Biochemist: The target is the ribosomal-processing cysteine protease Prp from an unclassified Spiroplasma. Its sequence, possibly one domain of the protein, is: MIVIMVRFQIQRQQNNYYQVIVSGHSGFKAKGQDIVCSAVSAVVFGTLNALDRQCQDSISISVKDDIIIKVLEVQAVNQIVLNTMVYQLQTIAEQYPQNIEIKEI
The binder is a 91-residue minibinder, and the starting sequence is: SLKAAAEENKEYLATDEALSPDGLEAAFDEIERLIDQLAKEKGEEAAKGIKARAKNTREDFEDLLAKGDLDHQMGLFRQFLINLADSVIAQ

A model of the two together, with the target as the first chain:
Amino acid sequence: MIVIMVRFQIQRQQNNYYQVIVSGHSGFKAKGQDIVCSAVSAVVFGTLNALDRQCQDSISISVKDDIIIKVLEVQAVNQIVLNTMVYQLQTIAEQYPQNIEIKEI
Amino acid sequence: SLKAAAEENKEYLATDEALSPDGLEAAFDEIERLIDQLAKEKGEEAAKGIKARAKNTREDFEDLLAKGDLDHQMGLFRQFLINLADSVIAQ
């Protein structure tokens, strides 16, 4: 069984999120159903949709090799959405620490 | 009307047929046409931000398609297309 690790690199200054980089997300198509992979992908893609719908003028999303979320202008709504994503990922990481790495930079 | 055409694109995007590379390509083509129509009706400034979003979204889609990595992200691009249609409607 291949162990899938998805890594989140979070850039913050003075409690504000400015960038999130998600790497290893191509493992979401790993062979067999993986409950952790499904949970992480629901959180990430749901967050991207919420940002794109509610924060489109204040954030930039790139979905290529890595997923890159950049905060162009700090606003309450984009900070709440990103903070919610981080809380959800931390919740998953408590149960599955070998599959998720969250690192602040 | 522009709003009616955008609503029709959203209805198409909700179907199973739209959830395919060809279906999403067709939806991107229609969104671009609607954005051009928006620019004609309400001016380039009204369409500028939506146009840039559509261009960037399509670039990501085409890149993943070319790499064979699109399959489990098609739902995300369907949602991004719906959001673009709603942005056209809101203008």
Where do they meet?

Structural biologist: Binder helices 3 and 4 lie on a greasy patch of the target, Phe45, Leu48 and Val63, ringed by charged residues: Lys29, Arg53, Lys64 and Asp65. Binder Leu76 and Phe80 cover the grease, while binder Asp60, Lys67, Asp69 and Asp86 form salt bridges around it. Structures and binding effects alike are computed, plausible but never measured.

Biochemist: The first candidate carries Gly68→Tyr, in the loop between those helices. What happens?

Structural biologist: Predicted affinity falls sharply, so the starting design stays the working design. Gly68 only grazes target Lys29, and with Tyr68 the model no longer settles on a trustworthy pose. A bulky ring may simply not fit in this tight loop.

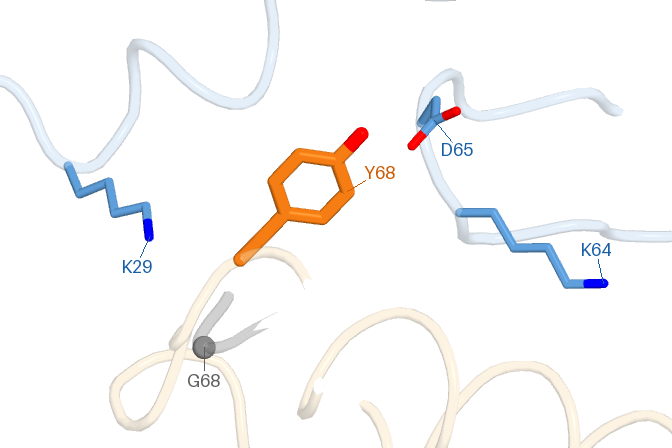
Gly68→Tyr laid onto the earlier design's pose, near target Lys29, Lys64 and Asp65; old side chain gray, new one orange, target residues blue. The close-ups each come from a single predicted structure, whose polar contacts are dashed; a bond that most other predictions lack is treated as absent in the text.

Biochemist: Next is Gln73→Arg, on helix 4.

Structural biologist: Predicted binding is improved, and Arg73 joins the working design. Gln73 packs against target Phe45. Arg73 instead hydrogen-bonds to the backbone of target Val63 and Asp65 and lies against Ile67. A longer, positively charged side chain probably suits this edge, where Asp65 adds negative charge. Some neighboring contacts are lost, including the salt bridge from binder Lys67 to Asp65.

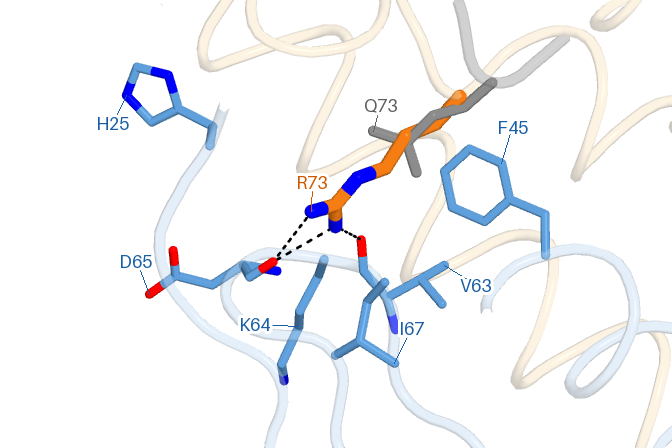
Gln73→Arg, with target His25, Phe45, Val63, Lys64, Asp65 and Ile67.

Biochemist: And Asp63→Glu, on helix 3?

Structural biologist: This mutation is predicted to stabilize the complex, so Glu63 is kept. Both side chains rest against target Lys64, so the contacts themselves barely explain the gain. Glu's extra length may let it lie more comfortably along the lysine.

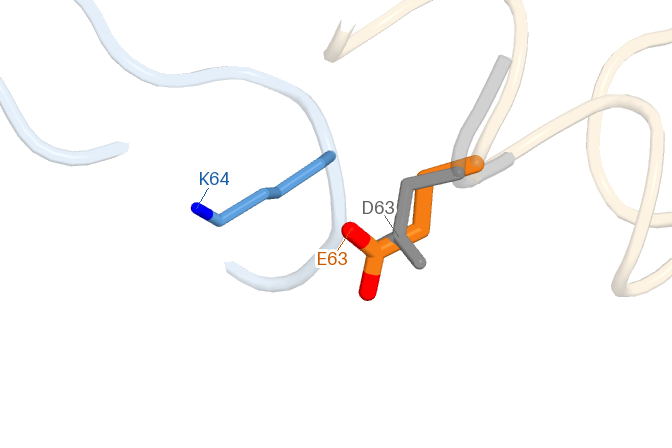
Asp63→Glu beside target Lys64.

Biochemist: The next candidate has His72→Phe, at the start of helix 4.

Structural biologist: Predicted affinity falls, and His72 stays. His72 touches target Phe28; Phe72 touches Phe28 and Lys29. The contact list grows, so it doesn't account for the loss.

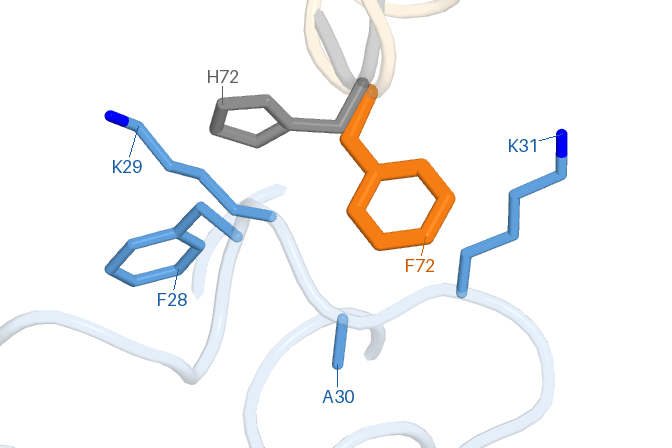
His72→Phe, with target Phe28, Lys29, Ala30 and Lys31.

Biochemist: What about Leu64→Tyr, on helix 3?

Structural biologist: It is predicted to destabilize the complex badly, and Leu64 remains. Leu64 packs on target Lys64. Tyr64 covers Val63 as well and hydrogen-bonds to the backbone of Lys64, yet binder Arg73 loses its hydrogen bonds to the backbone of Val63 and Asp65. The larger side chain perhaps crowds Arg73 out.

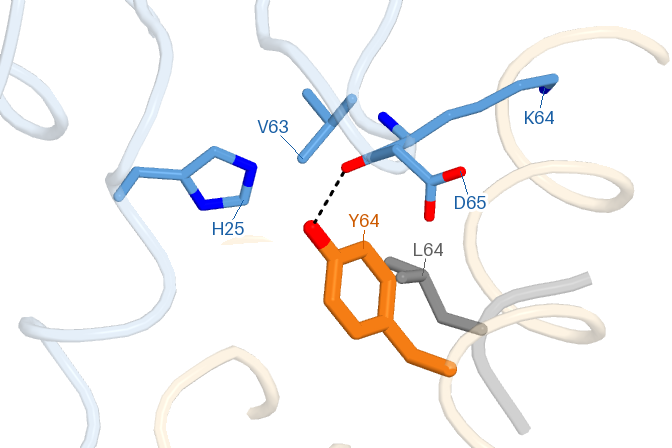
Leu64→Tyr, with target His25, Val63, Lys64 and Asp65.

Biochemist: Now two mutations together: Lys67→Asp on helix 3 and Arg73→Glu on helix 4.

Structural biologist: Predicted binding is reduced, so neither is carried forward. Lys67 hydrogen-bonds to the backbone of target Lys64, whereas Asp67 sits near Asp65, like charge facing like. Glu73 gives up Arg73's backbone hydrogen bonds and packs on Phe45. Placing two acids near an acidic residue is a likely cause, though the pair can't be separated.

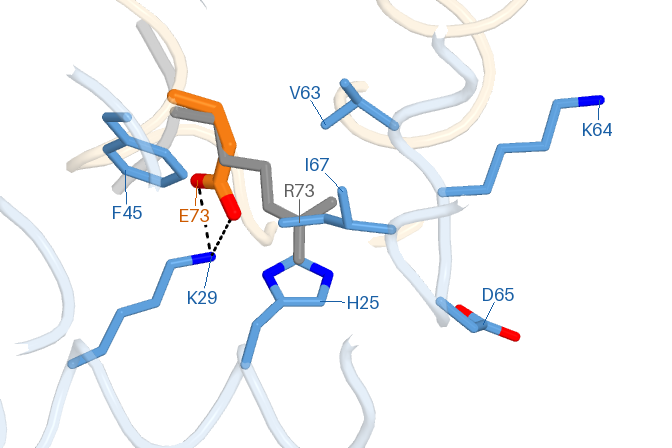
Arg73→Glu, with target His25, Lys29, Phe45, Val63, Lys64, Asp65 and Ile67.

Biochemist: Leu64 changes again, this time Leu64→Lys.

Structural biologist: Predicted affinity drops by a large margin, and Leu64 stays. Lys64 of the binder packs on target Val63 and Lys64 and hydrogen-bonds to the backbone of the latter. Once more, Arg73's hydrogen bonds to the backbone of Val63 and Asp65 disappear. A long side chain here seems to cost more than its own contacts bring, and this one also sets positive charge beside a lysine.

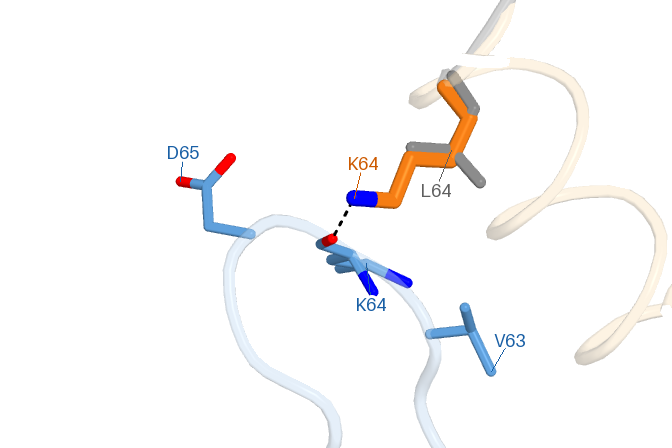
Leu64→Lys, with target Val63, Lys64 and Asp65.

Biochemist: Moving along helix 3, how does Arg53→Tyr fare?

Structural biologist: Much worse: predicted binding is strongly reduced, and Arg53 is retained. Arg53 packs on target Gln56, while the Tyr53 variant yields no pose worth reading in detail. Losing a long, charged side chain at this edge may matter, but the model can't show how.

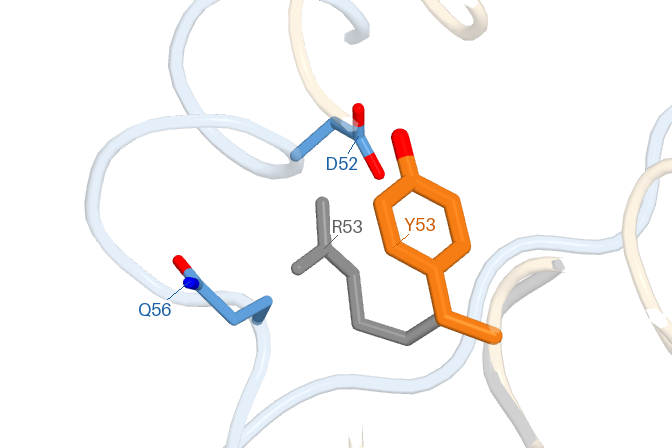
Arg53→Tyr laid onto the earlier design's pose, near target Asp52 and Gln56.

Biochemist: The following candidate pairs Phe77→Trp with Phe80→Tyr, both on helix 4.

Structural biologist: The pair is predicted to destabilize the complex severely, so both phenylalanines stay. Phe77 packs on target Val63, and Phe80 on Leu48 and Asp52. With both changed, the predicted pose becomes unreliable. Added bulk at 77 or a polar hydroxyl at 80 could disturb a close-packed patch, but nothing here says which matters.

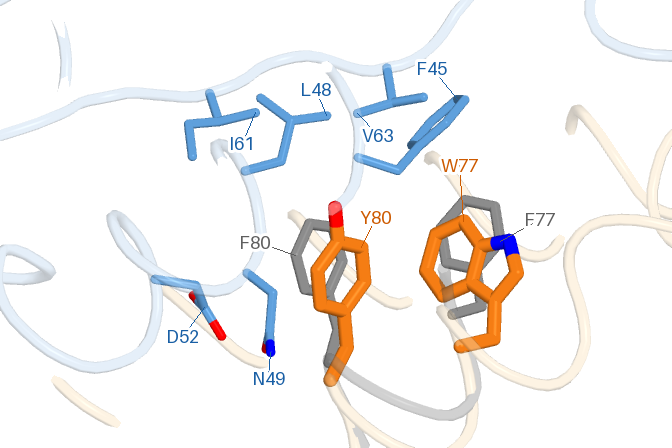
Phe80→Tyr and Phe77→Trp, with target Phe45, Leu48, Asn49, Asp52, Ile61 and Val63.

Biochemist: Another pair: Leu64→Asn on helix 3 and Gly75→Arg on helix 4.

Structural biologist: Predicted affinity rises, and both mutations enter the working design. Leu64 packs on target Lys64; Asn64 instead hydrogen-bonds to the backbone of Val63. Position 75 has no steady target contact before or after. A small polar side chain may suit the exposed backbone beside position 64, though Arg75 could contribute too. Arg73 keeps its hydrogen bond to the backbone of Asp65 but loses the one to Val63.

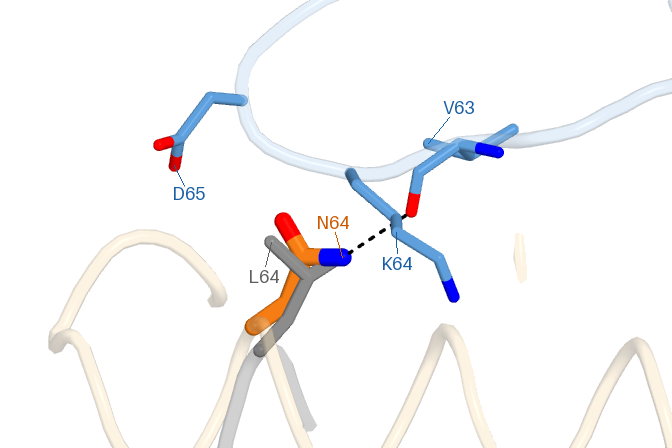
Leu64→Asn, with target Val63, Lys64 and Asp65.

Biochemist: His72→Phe returns, now with Gly49→Lys on helix 3.

Structural biologist: Predicted binding is essentially unchanged, so neither is adopted. His72 now only brushes target Phe45, while Phe72 packs on Phe28, Ser41, Val44 and Phe45. Lys49 merely grazes Asp57. Elsewhere, binder Arg53 no longer packs on Gln56, which may offset the added greasy contact.

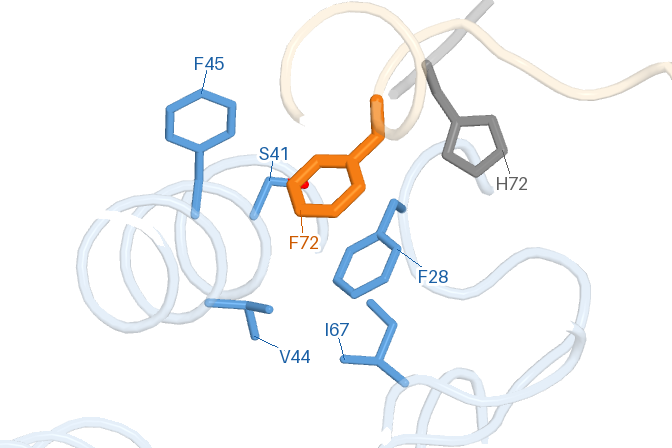
His72→Phe, with target Phe28, Ser41, Val44, Phe45 and Ile67.

Biochemist: Then Leu70→Asp, in the loop before helix 4?

Structural biologist: No real shift in predicted affinity, and Leu70 stays. Neither side chain holds a steady contact with the target, which fits the flat result. Small rearrangements nearby, such as His72 packing on target Ser41 and Phe45, bring no visible benefit.

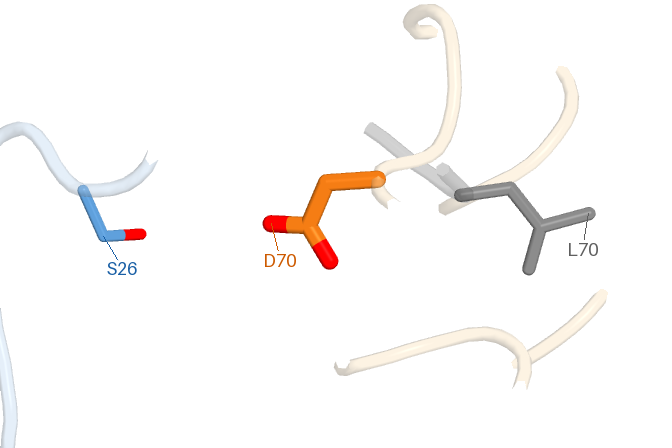
Leu70→Asp, with the old binder laid onto the new pose, near target Ser26.

Biochemist: His72→Phe appears once more, joined by Leu65→Lys on helix 3.

Structural biologist: Predicted binding is improved, and both mutations are carried forward. Phe72 packs on target Ser41, Val44 and Phe45, where His72 barely reaches Phe45. Position 65 has no steady target contact with either residue. An aromatic, nonpolar side chain plausibly suits that greasy spot, but the two mutations aren't separated, and Phe72 gives no gain in the earlier candidates.

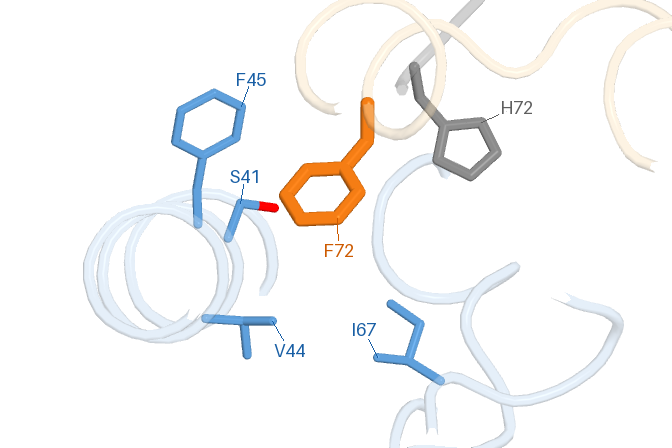
His72→Phe, with target Ser41, Val44, Phe45 and Ile67.

Biochemist: What does Glu63→Gln do?

Structural biologist: Predicted affinity holds level, and Glu63 stays. Glu63 packs on target Lys64 and forms a salt bridge with it; Gln63 keeps only the packing. The charge seems to add little here, perhaps because side-chain length does most of the work.

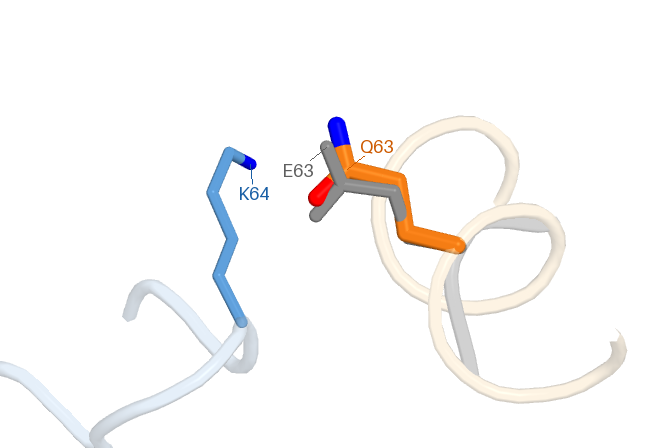
Glu63→Gln beside target Lys64.

Biochemist: And Arg53→Phe?

Structural biologist: Predicted binding is greatly reduced, so Arg53 remains. Arg53 both packs on and hydrogen-bonds to target Gln56; Phe53 can only pack. A nonpolar ring probably can't replace a polar partner for Gln56.

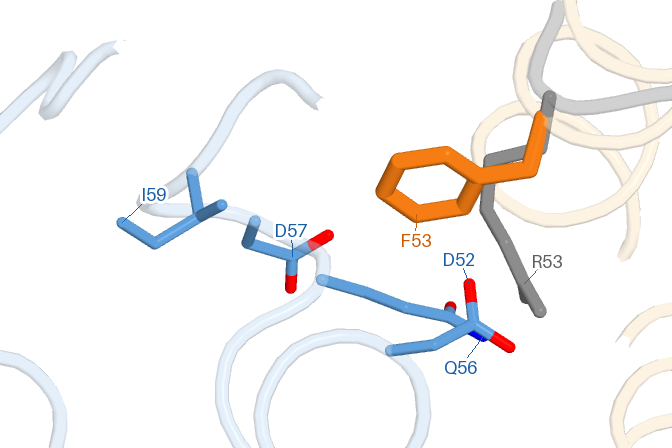
Arg53→Phe, with target Asp52, Gln56, Asp57 and Ile59.

Biochemist: The next candidate combines Asn64→Ser on helix 3 with Phe77→Asp on helix 4.

Structural biologist: Together they are predicted to destabilize the complex strongly, and both are dropped. Asn64's hydrogen bond to the backbone of target Val63 vanishes with Ser64, and Asp77 loses Phe77's packing on Val63. An acid is a poor stand-in for a greasy ring, though the share owed to each mutation is unknown.

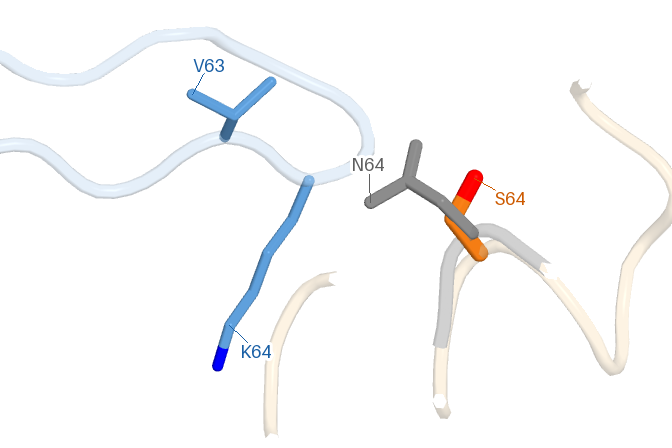
Asn64→Ser, with target Val63 and Lys64.

Biochemist: Leu70→Ser, back in the loop?

Structural biologist: It leaves predicted affinity about where it was, and the working design keeps Leu70. As with Asp70, neither the old nor the new side chain makes a steady target contact, so there is little to lose.

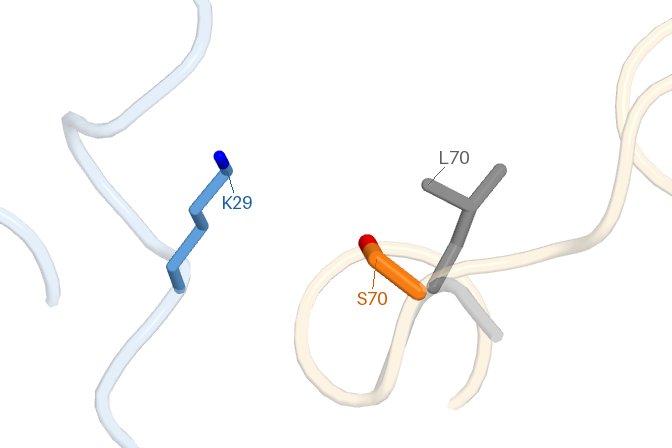
Leu70→Ser, near target Lys29.

Biochemist: Now Arg73→Ile with Phe80→Arg, both on helix 4.

Structural biologist: Predicted affinity plunges, and neither is kept. Arg73 hydrogen-bonds to target His25 and to the backbone of Lys64 and Asp65; Ile73 merely packs on Phe45. Phe80 packs on Leu48, Asp52 and Ile61, which Arg80 scarcely replaces. The swap puts grease at a polar edge and charge over a greasy patch, a likely double cost, though not one that can be divided.

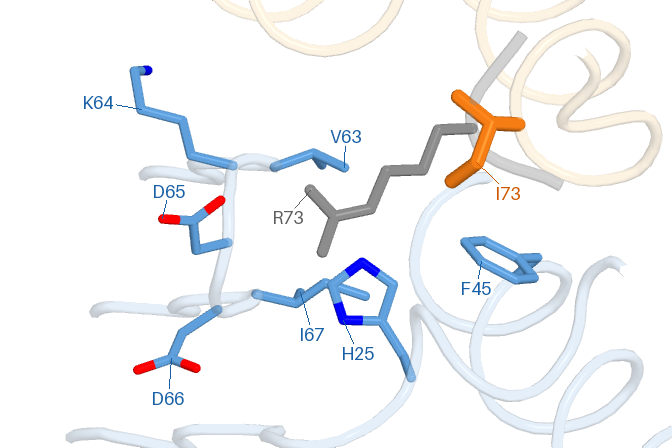
Arg73→Ile, with target His25, Phe45, Val63, Lys64, Asp65, Asp66 and Ile67.

Biochemist: So which sequence comes out best overall?

Structural biologist: The working design with Asp63→Glu, Leu64→Asn, Leu65→Lys, His72→Phe, Gln73→Arg and Gly75→Arg. Its predicted affinity is far above the starting design's, and its sequence is: SLKAAAEENKEYLATDEALSPDGLEAAFDEIERLIDQLAKEKGEEAAKGIKARAKNTREDFEENKAKGDLDFRMRLFRQFLINLADSVIAQ

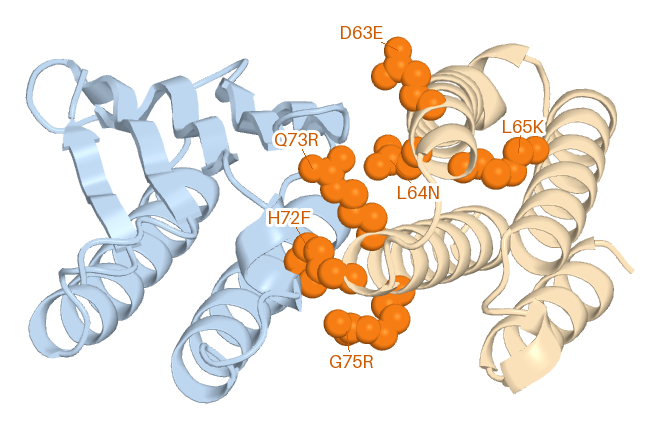
The whole final complex, target pale blue and binder pale orange, with the side chains that differ from the start as orange spheres.

Biochemist: What does this target want from a binder?

Structural biologist: The predictions favor a greasy center with polar, well-matched edges. At the center, binder Phe77 and Phe80 face target Val63, Leu48 and Ile61. Every change there comes in a pair that fares far worse, so keeping both phenylalanines is the safer choice, without proof that each is essential. Leu76 packs beside them but is never varied.

At the edges, position 53 wants arginine for target Gln56, since Tyr and Phe both fail badly in the predictions. Position 73 favors arginine, which reaches the backbone near Asp65; Glu and Ile do worse there, each alongside another mutation. Position 63 wants length more than charge, as Glu and Gln score alike beside target Lys64. Position 64 appears to favor a compact side chain: Tyr and Lys are costly, while Asn looks good, though it arrives with Arg75.

Position 72 depends on its surroundings. Phe72 helps only alongside Lys65, so it is worth testing in context. Position 70 tolerates Leu, Asp or Ser, whereas a bulky residue at Gly68 is best avoided. So are acids near target Asp65 and charge over the greasy patch.